Binder edits against a Knr4/Smi1-like protein

The target is a Knr4/Smi1-like domain-containing protein from Bacillales.

Target sequence: MELYNGIDFWAEGEEPISDAAISLAEKRLGVKLPPSYKELLKVKNGGTLNFPKFFLEEKDKQRITIPEINGIDFEGEKGILASKHWIKECGLPDHIIILWGDYHSWIALNYEETTEHPTVVYFYTDYENWSQIQIAKDFDRFLKKLSRGHILNPVKLKPSYTRKKM

Starting binder sequence: MSPEEILEKIAKALRFIRRKIYYIRNMIEKFIRRIRRRGGPDDEDVEDFMEQLNDKLRALRRLFEYLRYLIRMFLRAIR

Co-folded model of the target and the binder:
């Protein structure tokens, strides 16, 4: 998947995962993963992003950097299948699937009232409690706000028409 | 709050401190590898990295302040 004229979504990442493995993960999690997230995993099974900036327009013009998005790991403590572990360790709500975090903040898919079509939420803490805000109504909108909110240095990028609109 | 409950919060805060330090180390290592592949950083790379680093350092400072608060509460609870 490309966001900016030949620039891949993934900067680095793991080997692609099969449809069968994705279906097994969905069964284990008890949810349906967003179709666009599944397509990303078939390109790379988690990794670092070429466009990691996300503006929280509703939160006083603050921005966050989302440097990675997790994939599926059946054997280890990484990836979205480890969500229950981090929920318990950090005291997060149990209806989420964690896409990324730095232990003080987390980006997650929110399945509070659904097993399909989750929202995307951002968690942050004052060390007593977690606060959350919805940052996108679905994963597709989350992806679009990454592509819309970032200006990349062109050192390894081909010149593009959008660069002139800065 | 019982002394035992406060000790649990202290232990949790210490685990968060350890994990944040490891996160910062990995963040620095990833940045160094990226700029080496590119033949060095530009001004925007440095600005973005420093913004992220400062955010993590501020979070770590607040976590130490919280730890200090918890220790004071513990000492009062066992008096």

All structures and binding effects below are computed predictions, not experimental measurements.

Problem. In the binder's first helix, Y23 packs against target D102 and Y103. What does Y23T do to the starting design?

Solution. Predicted binding is greatly reduced, and the mutant cannot be placed reliably on the target. Threonine is probably too short to cover the surface the ring covered. Y23 stays.

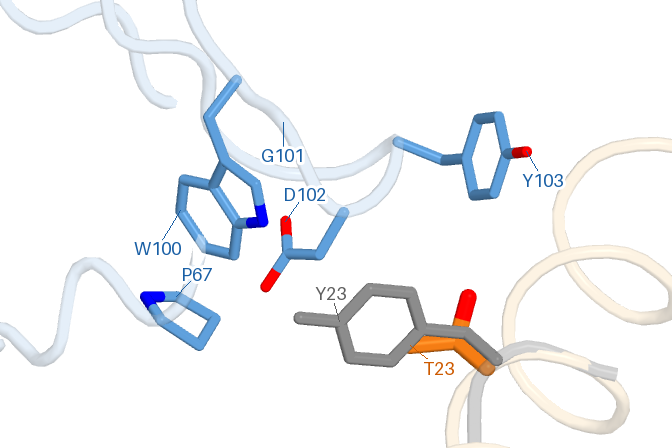
Y23T overlaid on the earlier pose near target W100, D102 and Y103, with the old side chain gray, the new one orange and target residues blue. The close-ups each come from a single predicted structure, whose polar contacts are dashed; the description keeps to bonds found in a majority of the models.

Problem. F16, also in the first helix, rests on target C90. How does F16H fare?

Solution. Computed binding goes down sharply, leaving no dependable pose. Histidine keeps a ring but is more polar, which likely suits this spot poorly. The edit is dropped.

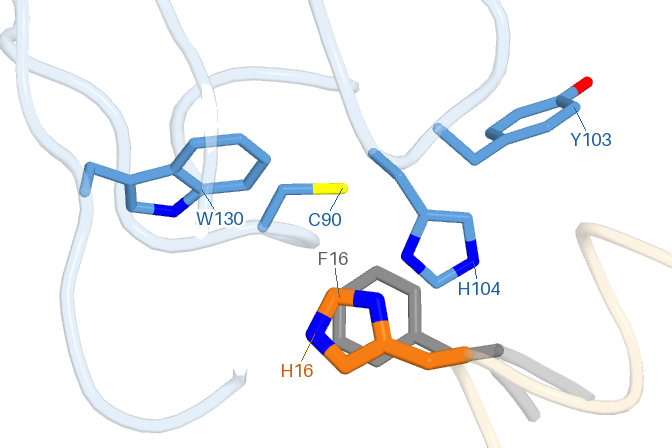
F16H with target C90, Y103 and H104.

Problem. Early in the first helix, K9 forms a salt bridge with target E128. What follows from K9S?

Solution. The edit is predicted to be harmful, and the binder's placement becomes uncertain. Short, uncharged serine presumably cannot replace the charge pair, so K9 is kept.

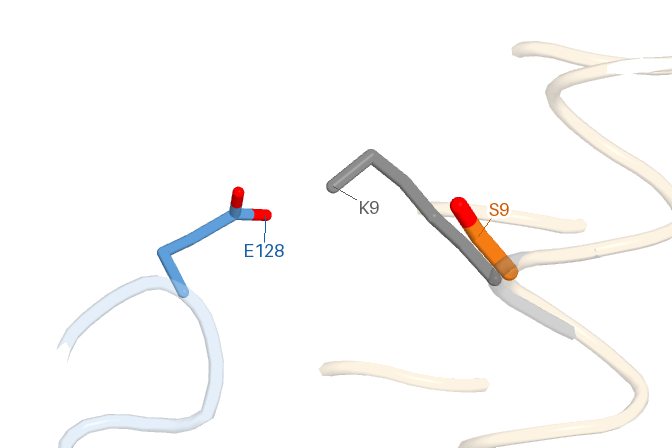
K9S overlaid on the earlier pose beside target E128.

Problem. In the second helix, Y66 packs on target Y127 and E128 and hydrogen-bonds to E128. What is the effect of Y66I?

Solution. Predicted binding is essentially unchanged, and the starting design remains the best so far. I66 touches only Y127. The pose shifts and binder A59 loses its backbone hydrogen bond to Y127, but binder K9 and K12 gain contacts with Y127, and K12 pairs with E128. These gains may offset the losses.

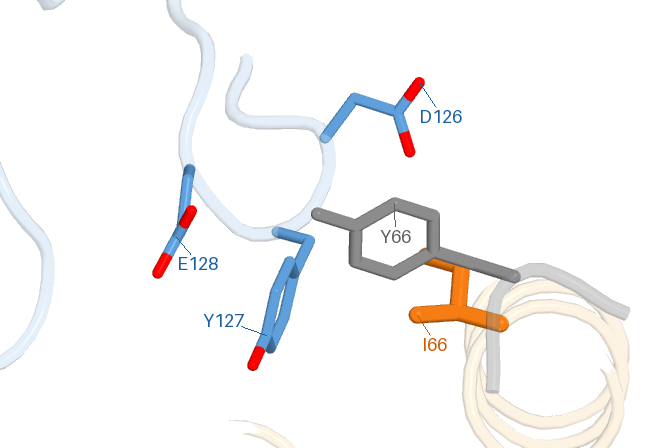
Y66I with target D126, Y127 and E128.

Problem. Second-helix K56 lies against target D102 and forms a salt bridge with it. What does K56N do?

Solution. The modelled interaction gets stronger, making this mutant the best design so far. N56 only grazes D102 and H104, while salt bridges appear from binder R19 to target E89 and binder E51 to target K53. A shorter side chain may let the helices seat better.

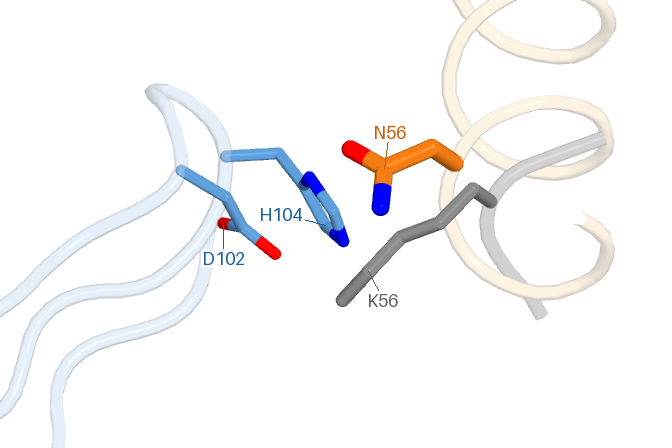
K56N beside target D102 and H104.

Problem. In the second helix, E44 brushes target R148, while D55 hydrogen-bonds to target H104 and sits near the like-charged D102. How does E44V+D55L compare with the best design so far?

Solution. The pair is predicted to be strongly deleterious and is discarded. Neither new residue holds a steady contact, though binder Q52 gains a hydrogen bond to target T65. Losing the H104 bond may matter, but the two edits cannot be judged separately.

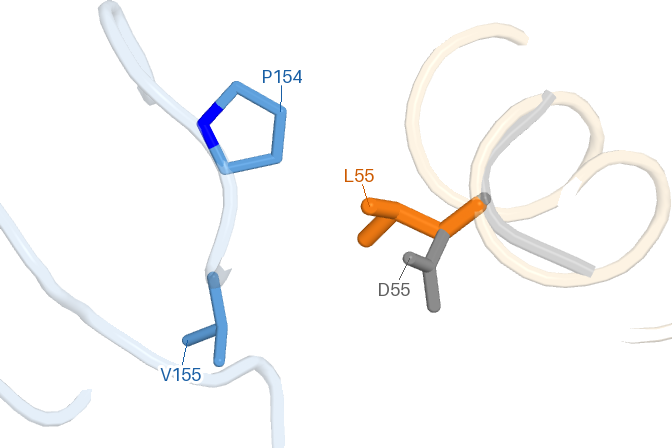
D55L with target P154 and V155, the old binder overlaid on the new pose.

Problem. One turn beyond binder D55, with its bond to target H104, A59 packs on H104 and makes a backbone hydrogen bond to target Y127. What happens with D55S+A59T?

Solution. Computed binding goes down steeply, so neither edit is kept. S55 has no lasting contact, and T59 keeps the packing but not the backbone bond. Binder F16 and L63 now touch H104, while binder K20 loses its hydrogen bond to it. Either edit could be disturbing this area.

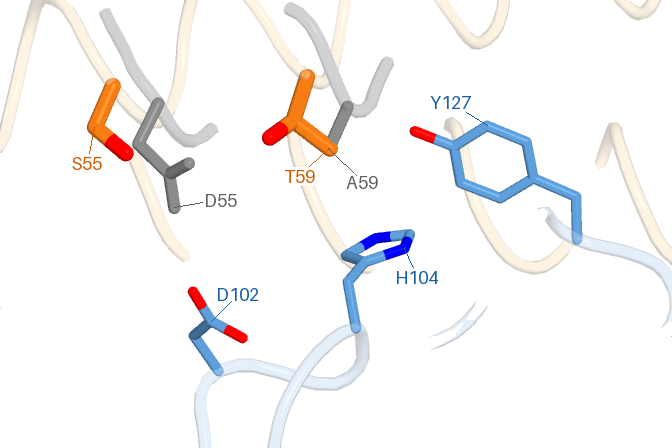
D55S+A59T with target D102, H104 and Y127.

Problem. What does A59D alone do at this site beside target H104 and Y127?

Solution. It is predicted to be neutral and is not adopted. D59 keeps both of alanine's contacts. The pose shifts, binder K20 loses its H104 bond, and D59 replaces D55 as the acid near target D102, perhaps trading one repulsion for another.

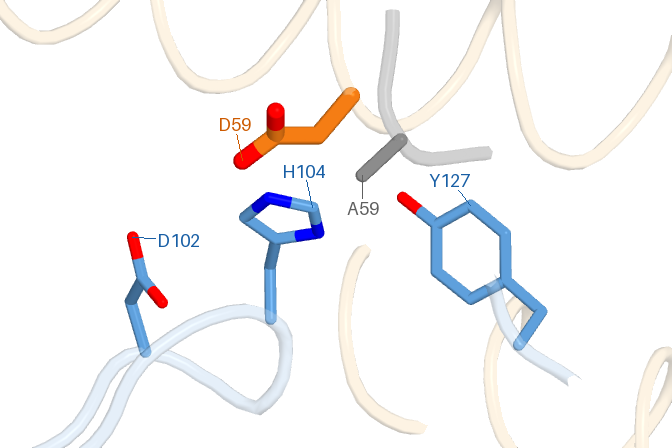
A59D with target D102, H104 and Y127.

Problem. Binder E44 makes only glancing contact with target R148. How does the charge reversal E44R fare?

Solution. Predicted binding is about the same, and E44 stays. R44 packs against R148, and the added contact may balance the repulsion between like charges.

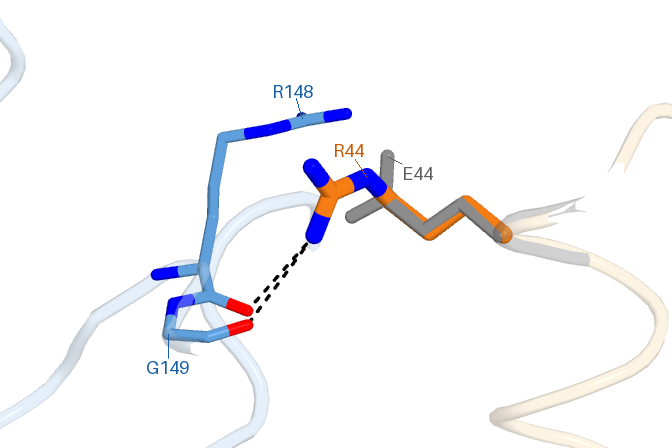
E44R with target R148 and G149, the old binder overlaid on the new pose.

Problem. In the first helix, F16 now packs on target C90 and Y127. R19 packs on target E89 and Y103 and forms a salt bridge with E89. What does F16L+R19Y do?

Solution. Predicted binding is improved, and both edits join K56N in the best design so far. L16 touches C90 and Y127 only lightly. Y19 packs on target W86, E89 and Y103 and hydrogen-bonds to E89, while binder K12 reaches C90. Tyrosine plausibly suits a patch with both aromatic rings and an acid, though neither edit is tested alone.

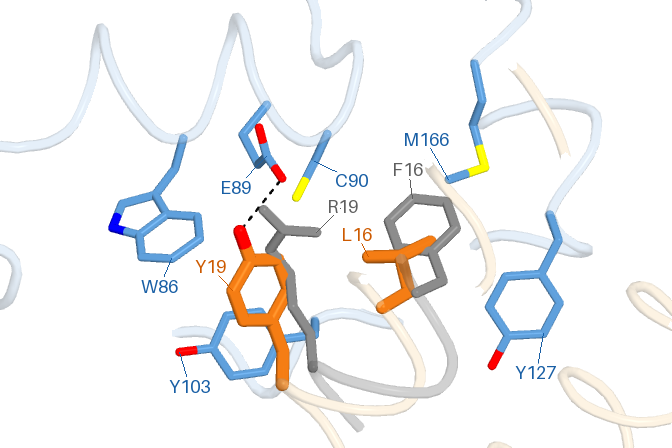
F16L+R19Y with target W86, E89, C90, Y103 and Y127.

Problem. Binder A59 still packs on target H104, its backbone bonded to target Y127. What is the effect of A59L?

Solution. The modelled interaction gets weaker, so alanine stays. L59 retains both contacts, but binder K12, K20 and D48 lose their links to target C90, H104 and K53, respectively. Leucine's bulk may pry at the interface. The K20 bond alone is an unlikely explanation, since the neutral A59D also loses it.

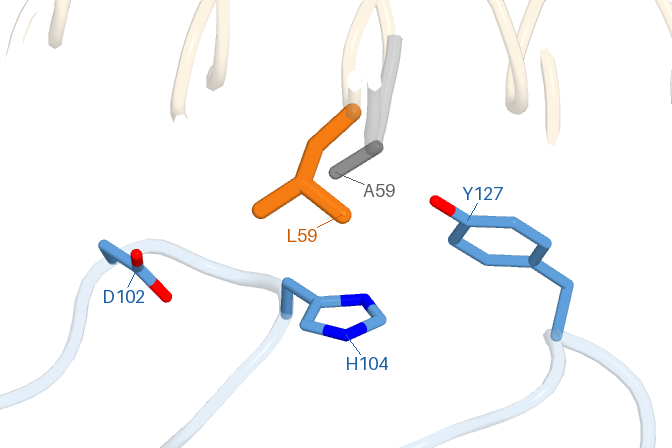
A59L with target D102, H104 and Y127.

Problem. Second-helix D48 forms a salt bridge with target K53. What follows from D48S?

Solution. The edit is predicted to be harmless but brings no gain, and it is set aside. S48 just skims target P52 and K53. The bridge seems dispensable, perhaps because binder E51 can also pair with K53.

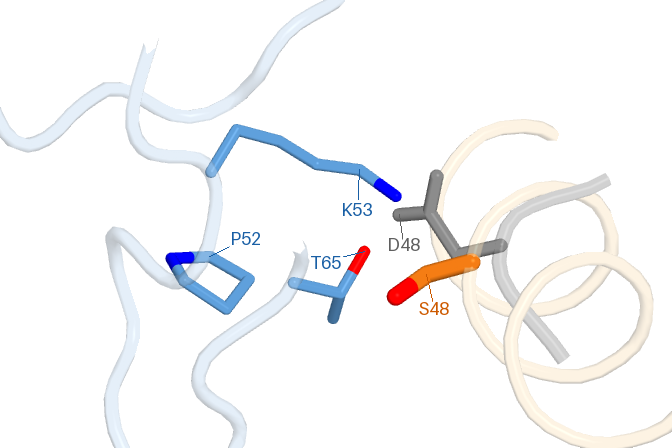
D48S with target P52, K53 and T65.

Problem. Binder N56 lightly touches target D102 and H104. How does N56H fare?

Solution. Computed binding goes down, and N56 is retained. H56 packs on D102, the pose shifts, and binder D55 moves away from D102 and loses its H104 bond. Histidine and lysine both press on D102 and both trail asparagine, suggesting that space here is limited.

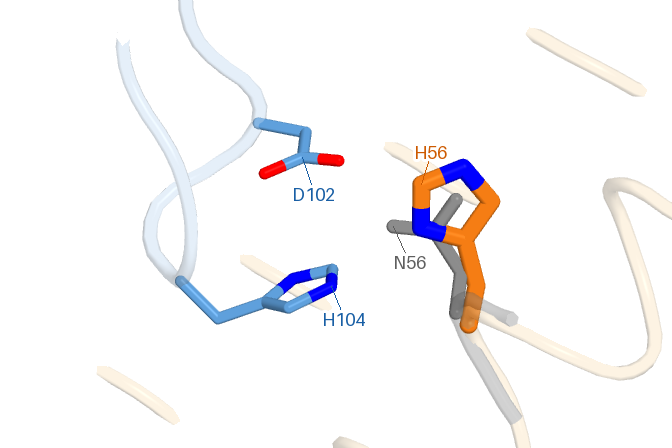
N56H beside target D102 and H104.

Problem. Second-helix Q52 lies against target T65 and P67. What does Q52I do?

Solution. Predicted binding is effectively unchanged, so Q52 stays. I52 keeps the T65 contact, and binder K12 gains a hydrogen bond to the backbone of target C90. This spot apparently accepts polar or nonpolar packing.

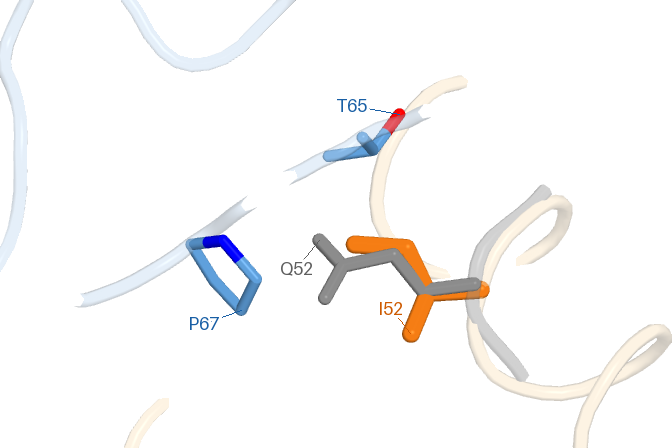
Q52I with target T65 and P67.

Problem. In the first helix, K12 packs on target C90 and R15 forms a salt bridge with target E89. What happens with K12I+R15Y?

Solution. The pair is predicted to be very harmful and is rejected. I12 scarcely reaches E89, while Y15 packs on it and hydrogen-bonds to target H85. The pose shifts, and binder Y19 loses its hold on E89. Removing two positive charges near this acid is a plausible cause, but each edit's share is unknown.

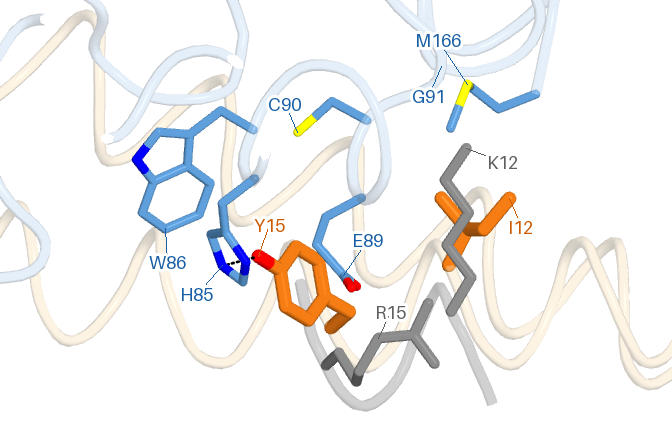
K12I+R15Y with target H85, W86, E89 and C90.

Problem. Binder Y66 packs on target Y127 and E128 and hydrogen-bonds to E128. What is the effect of Y66F, which removes its hydroxyl?

Solution. It is predicted to be neutral and is not carried forward. F66 keeps the packing, and binder E47 gains a salt bridge with target R63. As with Y66I, the hydrogen bond appears optional.

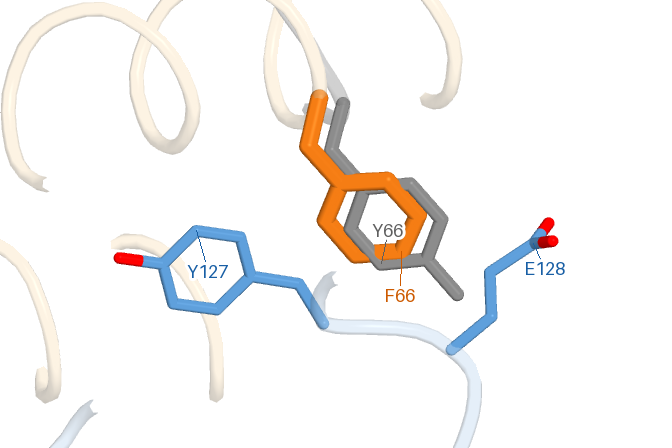
Y66F with target Y127 and E128.

Problem. First-helix K20 hydrogen-bonds to target H104 and to the backbone of target D102. How does K20M fare?

Solution. Computed binding goes up, and this mutant becomes the best design so far. M20 packs on H104, binder L16 settles against target Y103 and Y127, and binder E44 gains a hydrogen bond to target H150. Methionine probably fits among these rings without the cost of burying a charge. Binder D55 loses its H104 bond, so that bond is not essential here.

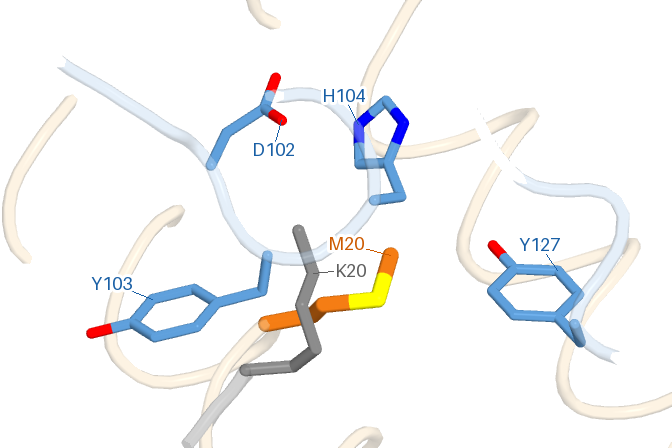
K20M with target D102, Y103, H104 and Y127.

Problem. Late in the first helix, R34 grazes target L49. What does R34K do?

Solution. Predicted binding shows no real change, and R34 stays. K34 has no steady contact, and binder E44 loses its H150 bond. Both contacts are probably peripheral.

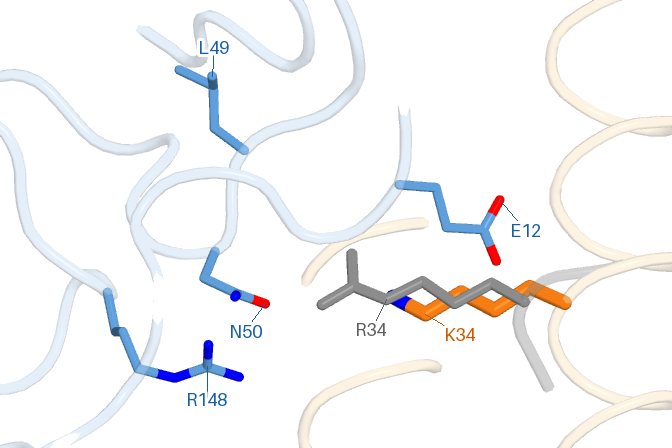
R34K with target E12, L49 and R148.

The best design overall is F16L+R19Y+K20M+K56N. Its predicted binding is greatly improved over the start, and its interface is modelled with confidence.

Final binder sequence: MSPEEILEKIAKALRLIRYMIYYIRNMIEKFIRRIRRRGGPDDEDVEDFMEQLNDNLRALRRLFEYLRYLIRMFLRAIR

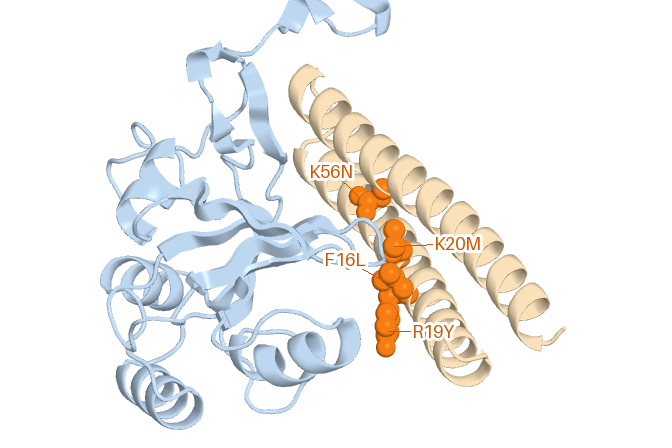
The final complex, with the target pale blue, the binder pale orange and side chains that differ from the start as orange spheres.

The predictions favor nonpolar and aromatic packing around target Y103, H104 and Y127. On the binder, that means a hydrophobic residue at 16, methionine at 20 and tyrosine at 23, which in the final design also hydrogen-bonds to target W100. Tyrosine at 19, introduced together with L16, covers target W86 and Y103 while bonding to E89. Around this core they favor keeping positive residues near target acids: K9 for E128, and the K12 and R15 pair near C90 and E89.

On the second helix, the predictions favor compact side chains near target H104, with asparagine at 56 and alanine or aspartate at 59. Binder positions 34, 44, 48, 52 and 66 tolerate the single edits tried. The changes to avoid are a small residue at 9 or 23, histidine at 16, and bulk at 56 or 59. Both double edits that replace D55 are also strongly disfavored, although D55 itself is never tested alone.